A single isoleucine on a helix stands at the centre of this site: in the starting design, five residues of the antibody's heavy chain pack against it. The target is a STAS-like domain-containing protein from Alphaproteobacteria, and the binder is an antibody Fv. Everything below, structures and outcomes alike, is computed by a model that predicts structures, and no experiment has checked it.

Target sequence: MNTVVFSIAKDFSPHPGPRYAKQGANSGESLRQHLMKILRDHPTKLLIDLDGTKGIGSSFLDEAFGGLVRSEHMSKNDLLNCFEFRSTLDPSYIVEIIDSINRAEPAATH

Starting design, heavy-chain and light-chain variable domains: VH: QVQLVQSGAEVKKPGSSVKVSCKASGGTLRLYIISWVRQAPGQGLEWMGGIVPMLDVTNYAQKFQGRVTITADESTSTAYMELSSLRSEDTAVYYCARGSLFLPLGFDIWGQGTMVTVSS VL: DIQMTQSPSTLSASVGDRVTITCRASRDISKYLAWYQQKPGKAPKLLIYLASTLQSGVPSRFSGSGSGTEFTLTISSLQPDDFATYYCQQRYNRLLLTFGGGTKVEIK

Computed backbone of the complex, before any changes:
Amino acid sequence: MNTVVFSIAKDFSPHPGPRYAKQGANSGESLRQHLMKILRDHPTKLLIDLDGTKGIGSSFLDEAFGGLVRSEHMSKNDLLNCFEFRSTLDPSYIVEIIDSINRAEPAATH
Amino acid sequence: QVQLVQSGAEVKKPGSSVKVSCKASGGTLRLYIISWVRQAPGQGLEWMGGIVPMLDVTNYAQKFQGRVTITADESTSTAYMELSSLRSEDTAVYYCARGSLFLPLGFDIWGQGTMVTVSS
Amino acid sequence: DIQMTQSPSTLSASVGDRVTITCRASRDISKYLAWYQQKPGKAPKLLIYLASTLQSGVPSRFSGSGSGTEFTLTISSLQPDDFATYYCQQRYNRLLLTFGGGTKVEIK
């Protein structure tokens, strides 16, 4: 099984937007939903490349990646097994992503 | 720059426990996985388990499940490995090593190793 | 559990020889393989990660290849500093790692 490289700038948008789709285009919610579709259609590992955007908000990152735990109900172990992250131009995005994952709690399913 | 500095050699009796420390000097453990690897005299490398300190996620090799406990203290940038119910076969050099949390890059920094001798 | 089978266990060679070490995984691990060098009394040193990417500071005579289940480490022209034991390691799951049994490269 090969790793699929997903560039946010090239494969999603160079202008990541707000947290939720209802707030505007290119949302963290939209990215999360897109990534989950890729994983469901083609079981693989995803390397998320964060370089090359015009800036990424913390609420976007929290919804895209913290939302994997909250809304998609991935365990933190499964998330680490399915996703790899690269951000060489701005390493602070890596810190934002790990912080979002750390504080995320699964949403109630009832 | 970043070094992993381990606690000193230990001599233990069968049935006891040992706790080896691994301190990150000149850096932090926040964005890494810290693993423990042992090597008995004249033998190969054996992965024992690892911890993600930021997430408090641990996993262990099946062989050591139930005897090994790996922990971390972020405030002191120190990881610990405790092995209980020691036997003579546990005589080995114990290494800590770090790997990237998010990329499969291998162990780029290793501790100097801690010799643990189990003898009666 | 992913088992790693490394061969040969011991290899005798002369300075200048081309040396090839093989590592086989019990299941497909893509390119998630690392190679380490270890000298007596020392911690292992990372040589190669992701099957073929050379770690910074490692001489270019070292190369790695393979994907899936079969991997090789090649030393194109063995130097005196290269007499050591070499280990492969699968890294498919970063929290469940496995080393090969090692290959000792010694003077012929």

Residues are numbered sequentially along each chain, not by an antibody scheme.

The isoleucine is Ile98 of the target. Around it lie more greasy side chains, Leu80, Ile94 and Ile101 on helices and Phe85 on a strand, and the heavy-chain covers this patch with Leu31, Met54, Leu55, Leu101 and Phe102. Charge sits beside the grease: the target's Asp99 pairs with heavy-chain Arg30, and its Glu84 pairs with light-chain Arg94. The light-chain also reaches the target's Lys45 and its first residues, Met1 and Thr3.

Each design below carries one substitution and is compared with the template, the best design so far. The first template is the starting design.

## Heavy-chain L31N

This design is predicted to bind far more weakly than the template, which stays as it is. Leu31 is in CDR-H1, where it packs on the target's Ile98. With Asn31 the model finds no placement it can trust, so there are no new contacts to compare. A likely reason is polarity: asparagine is a poor match for a greasy isoleucine.

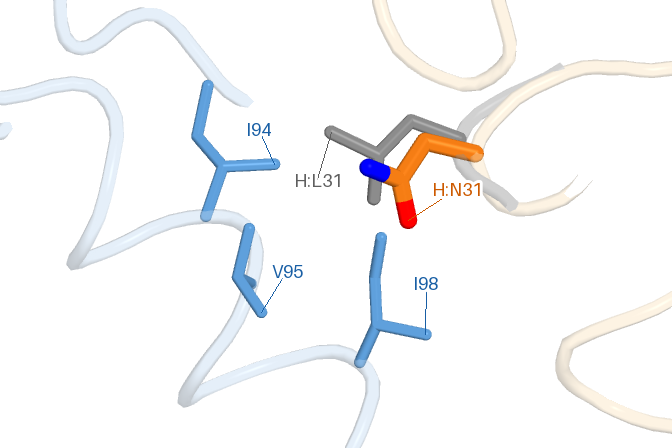
Heavy-chain L31N, with the old side chain in gray, the new one in orange and the target's Ile94, Val95 and Ile98 in blue. The close-ups each come from a single predicted structure, whose polar contacts are dashed; the text follows the consensus of the predictions, so the two can differ.

## Heavy-chain L103F

Again the prediction is for far weaker binding, and the template is kept. Leu103, in CDR-H3, makes only slight contact with the target's Leu47, Glu84 and Phe85. The Phe103 variant gives no dependable pose. Phenylalanine is just as greasy but larger, so the extra bulk of its ring may be what this spot cannot take.

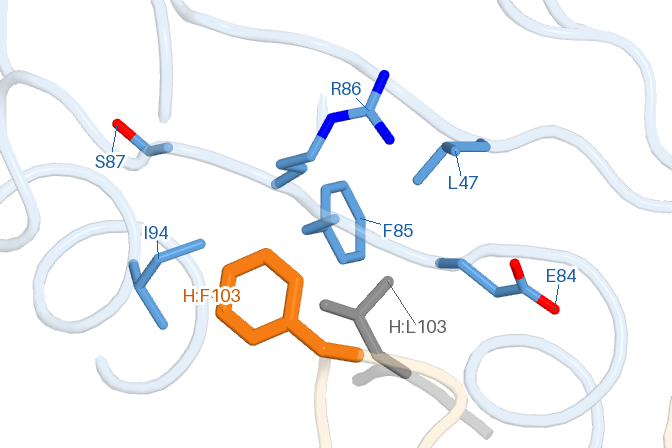
Heavy-chain L103F laid onto the earlier design's pose, near the target's Leu47, Glu84 and Phe85.

## Light-chain R94D

The template does not change here either, since the substitution is predicted to weaken binding greatly. Arg94 is in CDR-L3. Its side chain hydrogen-bonds to the backbone of the target's Leu80 and Phe83 and forms a salt bridge with Glu84. Asp94 leaves the model without a reliable complex. The swap reverses the charge, and an aspartate facing Glu84 would probably repel it where arginine attracts it.

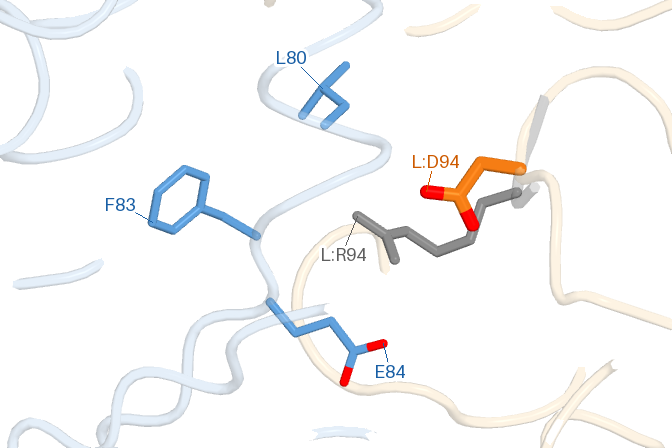
Light-chain R94D laid onto the earlier design's pose, with the target's Leu80, Phe83 and Glu84.

## Light-chain D28L

This design is predicted to bind about as tightly as the template, so the substitution is not carried forward. Asp28, in CDR-L1, hydrogen-bonds through its side chain to the backbone of the target's Met1. Leu28 gives up that bond and only grazes Met1, while light-chain Tyr32 gains packing on Glu84. The original hydrogen bond seems to be worth little in the model, or the new packing may make up for it.

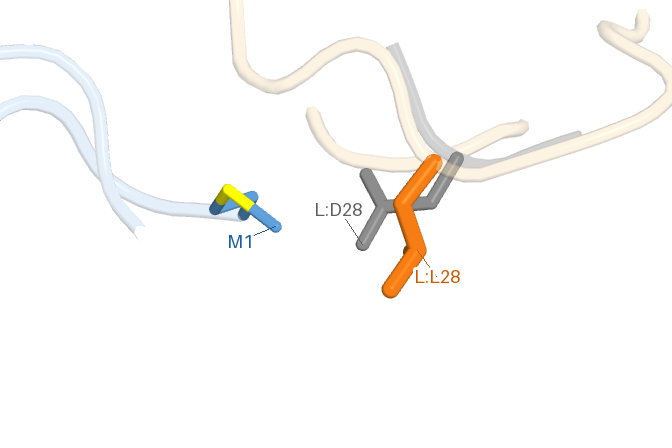
Light-chain D28L beside the target's Met1.

## Heavy-chain L55I

Binding is predicted to be weaker, though not drastically so, and the template stands. Leu55 is in CDR-H2 and packs on four target residues: Leu80, Ile98, Ile101 and Asn102. Ile55 keeps Ile98 and Asn102 but loses Leu80 and Ile101. Elsewhere, heavy-chain Leu31 gains packing on Ile94. Leucine and isoleucine are equally greasy and differ only in where they branch, so shape is the likelier cause than polarity.

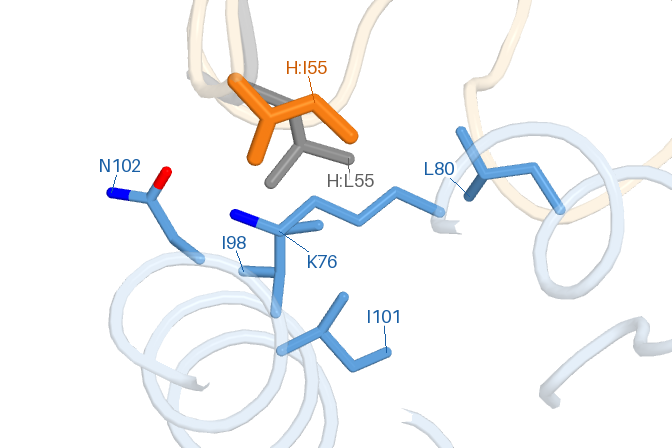
Heavy-chain L55I among the target's Leu80, Ile98, Ile101 and Asn102.

## Light-chain N93Y

The model expects this design to bind far more weakly, and the template remains the same. Asn93, in CDR-L3, has only a glancing contact with the target's Asn81. Once it becomes Tyr93, no trustworthy pose emerges. So little contact is at stake that its loss cannot explain the result; the size of the tyrosine ring is a more plausible cause.

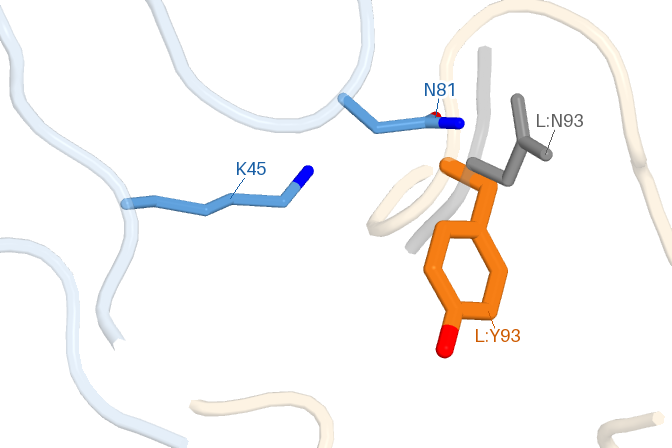
Light-chain N93Y near the target's Lys45 and Asn81.

## Heavy-chain P104G

Much weaker binding is predicted, and the substitution is dropped. Pro104 is in CDR-H3 and packs on the target's Glu84. Gly104 yields no pose worth reading. Glycine has no side chain to rest on Glu84, which may be part of the reason.

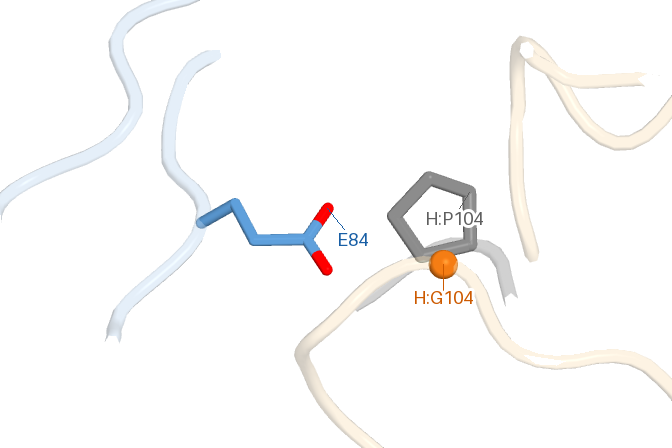
Heavy-chain P104G beside the target's Glu84.

## Light-chain S30L

This design is predicted to bind more tightly than the template, so Leu30 is carried forward. Ser30, in CDR-L1, hydrogen-bonds through its side chain to the backbone of the target's Met1. Leu30 trades that bond for packing on Met1 and Asn2. A larger, greasier side chain can cover more of the methionine, which may account for the gain.

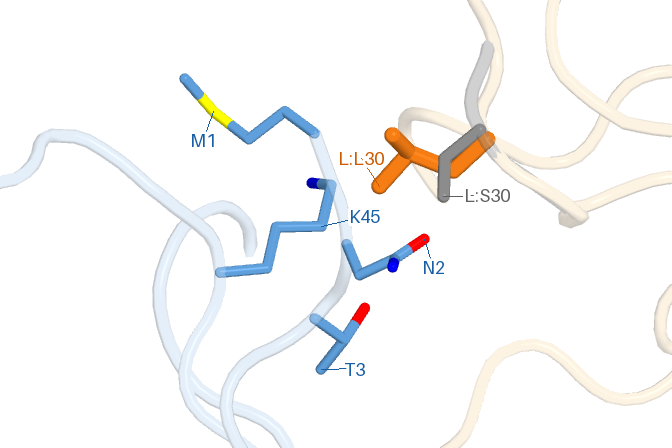
Light-chain S30L with the target's Met1 and Asn2.

## Heavy-chain L31K

Made on the template with light-chain Leu30, this design is predicted to bind far more weakly, and the template is kept. Leu31 now packs on the target's Val95. With Lys31 the model again has no confident arrangement to offer. Asparagine failed here in the prediction too, and both replacements are polar, so the position appears to need grease. Lysine's positive charge does not rescue it, even though Asp99 belongs to the same site.

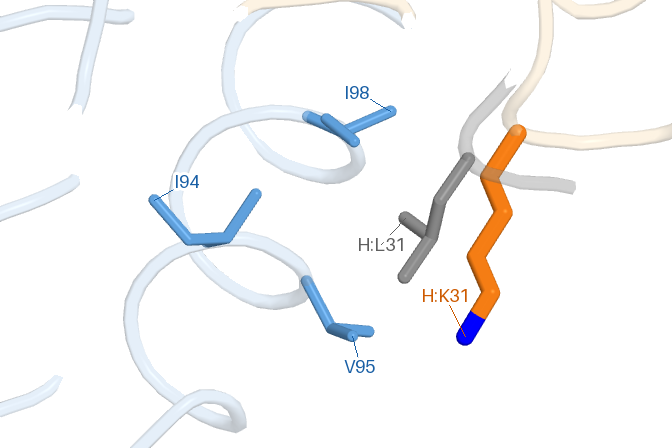
Heavy-chain L31K near the target's Ile94, Val95 and Ile98.

## Heavy-chain P104H

Binding is predicted to be far weaker, and Pro104 stays in the template. Here there are contacts to read, and at this position they look healthy: His104 still packs on the target's Glu84 and adds a hydrogen bond to it from its own backbone. Heavy-chain Val57 also gains packing on Lys76. The losses are elsewhere, where heavy-chain Phe102 no longer packs on Leu80 and light-chain Arg94 loses its salt bridge with Glu84. Losing that charge pair may explain part of the drop, but the contacts do not settle it.

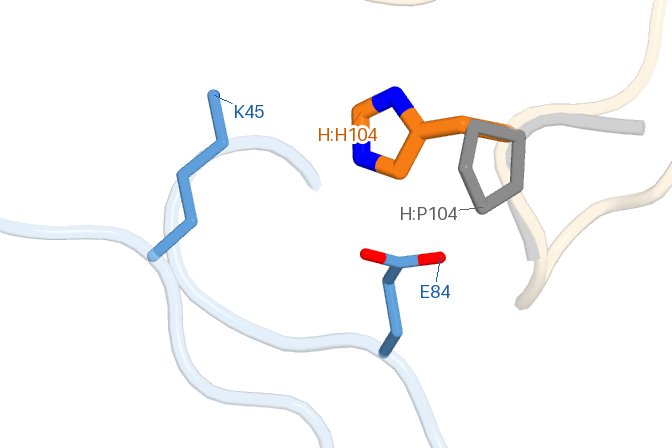
Heavy-chain P104H with the target's Lys45 and Glu84.

## Heavy-chain F102Y

This substitution is predicted to make binding tighter, and Tyr102 joins the template. Phe102, in CDR-H3, packs on the target's Leu80, Phe85, Ile94 and Ile98, and its backbone hydrogen-bonds with the backbone of Phe85. Tyr102 keeps the backbone bond and the packing on Phe85 and Ile94, but not the packing on Leu80 and Ile98. Heavy-chain Met54 gains a hydrogen bond from its backbone to Asn102. Tyrosine keeps the aromatic ring and adds a polar hydroxyl, yet no contact of that hydroxyl is seen, so the reason for the gain remains open.

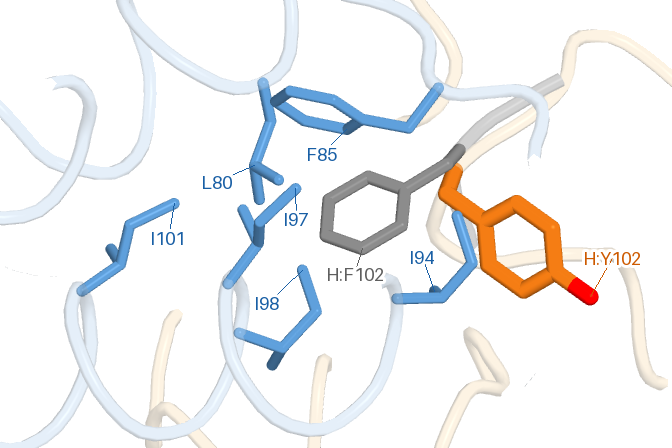
Heavy-chain F102Y among the target's Leu80, Phe85, Ile94 and Ile98.

## Light-chain Y32S

A large loss of binding is predicted, and the template is unchanged. Tyr32, in CDR-L1, hydrogen-bonds to the target's Thr3 and Glu84 and packs on Lys45 and Glu84. Ser32 leaves no pose that can be relied on. Serine also carries a hydroxyl, but it is much smaller and has no ring, so it probably cannot span the same three residues.

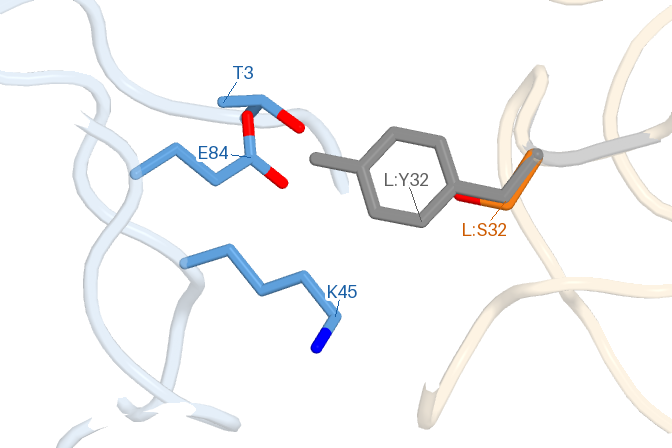
Light-chain Y32S laid onto the earlier design's pose, with the target's Thr3, Lys45 and Glu84.

## Heavy-chain V57Q

The design with Gln57 is predicted to bind far more weakly than the template, which keeps its valine. Val57, in CDR-H2, makes only light contact with the target's Lys76 and Asn77. No credible pose comes back for the variant. Glutamine is longer and more polar, and either property could be to blame; the slight contact in the template does not explain so large a drop.

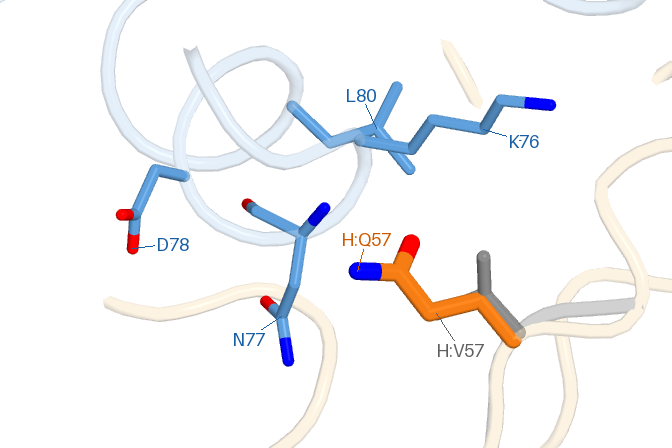
Heavy-chain V57Q laid onto the earlier design's pose, near the target's Lys76 and Asn77.

## Heavy-chain M54R

Tighter binding is predicted, and Arg54 enters the template alongside heavy-chain Tyr102 and light-chain Leu30. Met54, in CDR-H2, packs on the target's Ile98 and hydrogen-bonds from its backbone to Asn102. Arg54 still packs on Ile98, and in place of the backbone bond it forms a salt bridge with Asp99. Heavy-chain Leu55 gains packing on Ile101. The likely benefit is charge: arginine is positive and Asp99 negative, and the contact with Ile98 is not given up to make the pair.

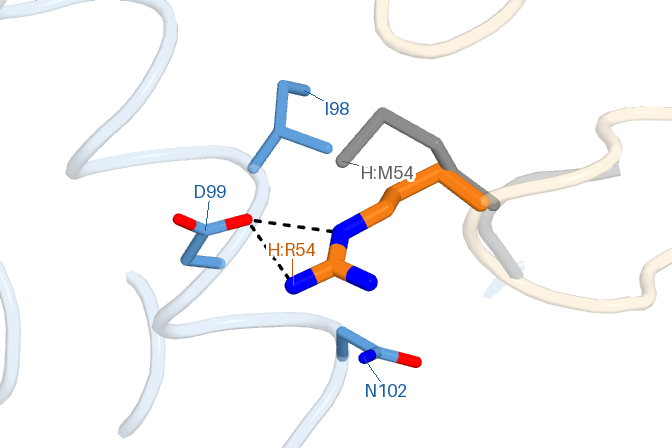
Heavy-chain M54R with the target's Ile98, Asp99 and Asn102.

## Heavy-chain R54N

At the same position, asparagine is predicted to bind far more weakly than arginine, and Arg54 stays. Asn54 has no lasting contact with the target, so both the packing on Ile98 and the salt bridge with Asp99 are gone. The whole pose shifts: heavy-chain Leu31 loses its packing on Ile94 and Val95, and heavy-chain Leu103 loses Phe85. Asparagine is shorter and uncharged, so it is unlikely to replace either contact.

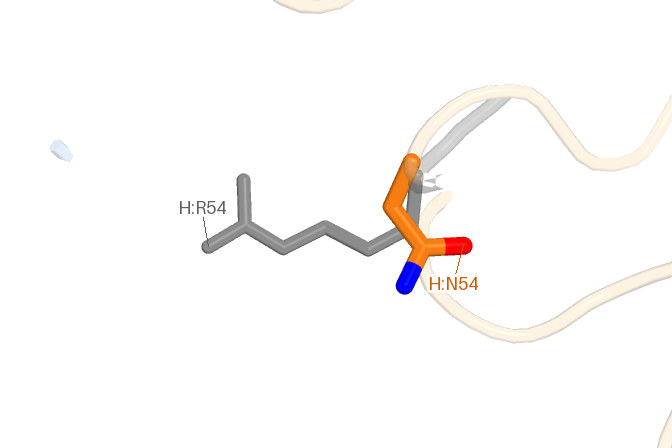
Heavy-chain R54N, with the old binder laid onto the new pose and no target residue close enough to be drawn.

## Heavy-chain P104G

Tried again on the newer template, glycine is once more predicted to weaken binding greatly, and the proline is kept. This time a pose can be read. Gly104 only brushes the target's Glu84, where Pro104 packs on it. Heavy-chain Leu31 loses Ile94 and heavy-chain Leu103 loses Phe85. Some contacts appear as well: heavy-chain Val57 packs on Lys76, light-chain Leu30 packs on Thr3, and light-chain Asn93 exchanges packing on Asn81 for a hydrogen bond. The missing side chain probably matters, and these gains do not offset the losses in the prediction.

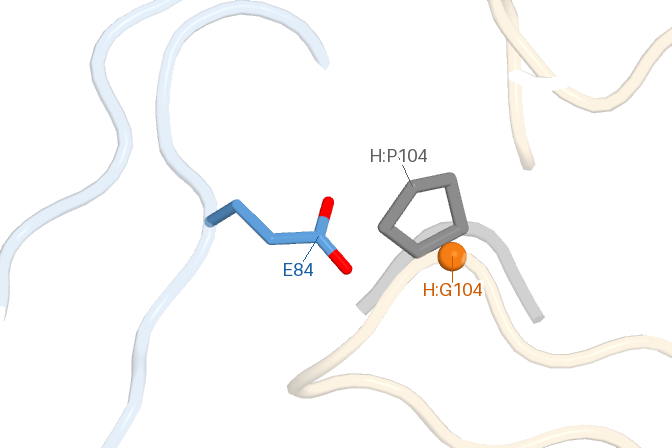
Heavy-chain P104G, on the newer template, beside the target's Glu84.

## Light-chain L30S

Putting serine back is predicted to leave binding about as tight as before, so the template keeps Leu30. The contacts simply reverse: Leu30 packs on the target's Met1 and Asn2, while Ser30 hydrogen-bonds through its side chain to the backbone of Met1. Leucine was predicted to be better on the earlier template, but that advantage does not show here. The contacts do not say why.

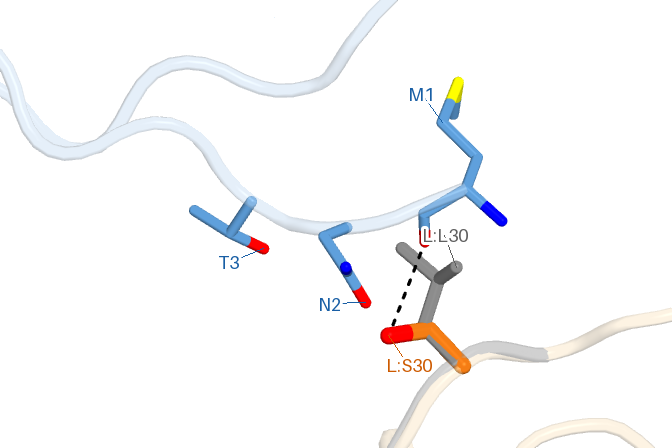
Light-chain L30S with the target's Met1, Asn2 and Thr3.

## The final design

The best design is the last template, with heavy-chain M54R and F102Y and light-chain S30L. It is predicted to bind far more tightly than the starting design, and its modelled interface is confident.

Final design, heavy-chain and light-chain variable domains: VH: QVQLVQSGAEVKKPGSSVKVSCKASGGTLRLYIISWVRQAPGQGLEWMGGIVPRLDVTNYAQKFQGRVTITADESTSTAYMELSSLRSEDTAVYYCARGSLYLPLGFDIWGQGTMVTVSS VL: DIQMTQSPSTLSASVGDRVTITCRASRDILKYLAWYQQKPGKAPKLLIYLASTLQSGVPSRFSGSGSGTEFTLTISSLQPDDFATYYCQQRYNRLLLTFGGGTKVEIK

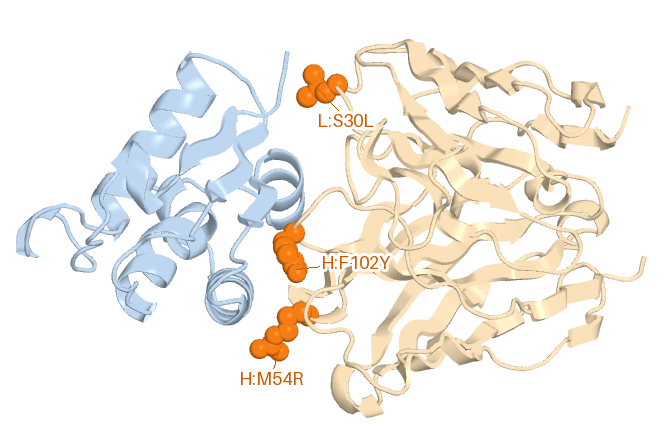
The whole final complex, with the target in pale blue, the binder in pale orange and the side chains that differ from the start as orange spheres.

## What this target wants from a binder

The predictions favor a greasy heavy-chain surface over the target's Ile98 and its neighbours. Position 31 needs a hydrophobic side chain such as leucine; polar asparagine and charged lysine both fare far worse. Position 55 prefers leucine, and even isoleucine costs something. Position 102 suits an aromatic residue, with tyrosine ahead of phenylalanine for reasons the contacts leave unclear.

Beside that patch, Asp99 calls for positive charge. Arginine at heavy-chain 54 is favored over methionine and strongly over asparagine, apparently because it reaches Asp99 and still packs on Ile98. Heavy-chain Arg30 pairs with the same aspartate, though no substitution tests it.

Around Glu84, light-chain Arg94 should stay positive, and an acidic residue there is best avoided. Light-chain Tyr32 needs its size and ring. Heavy-chain Pro104 is best left alone: glycine fares far worse on two templates, and histidine does so even while touching Glu84.

Light contact does not mean freedom to change. The predictions disfavor phenylalanine at heavy-chain 103, glutamine at heavy-chain 57 and tyrosine at light-chain 93. The edge near Met1 is more forgiving: leucine does as well as aspartate at light-chain 28, and at light-chain 30 leucine's advantage over serine appears on one template and not on the other.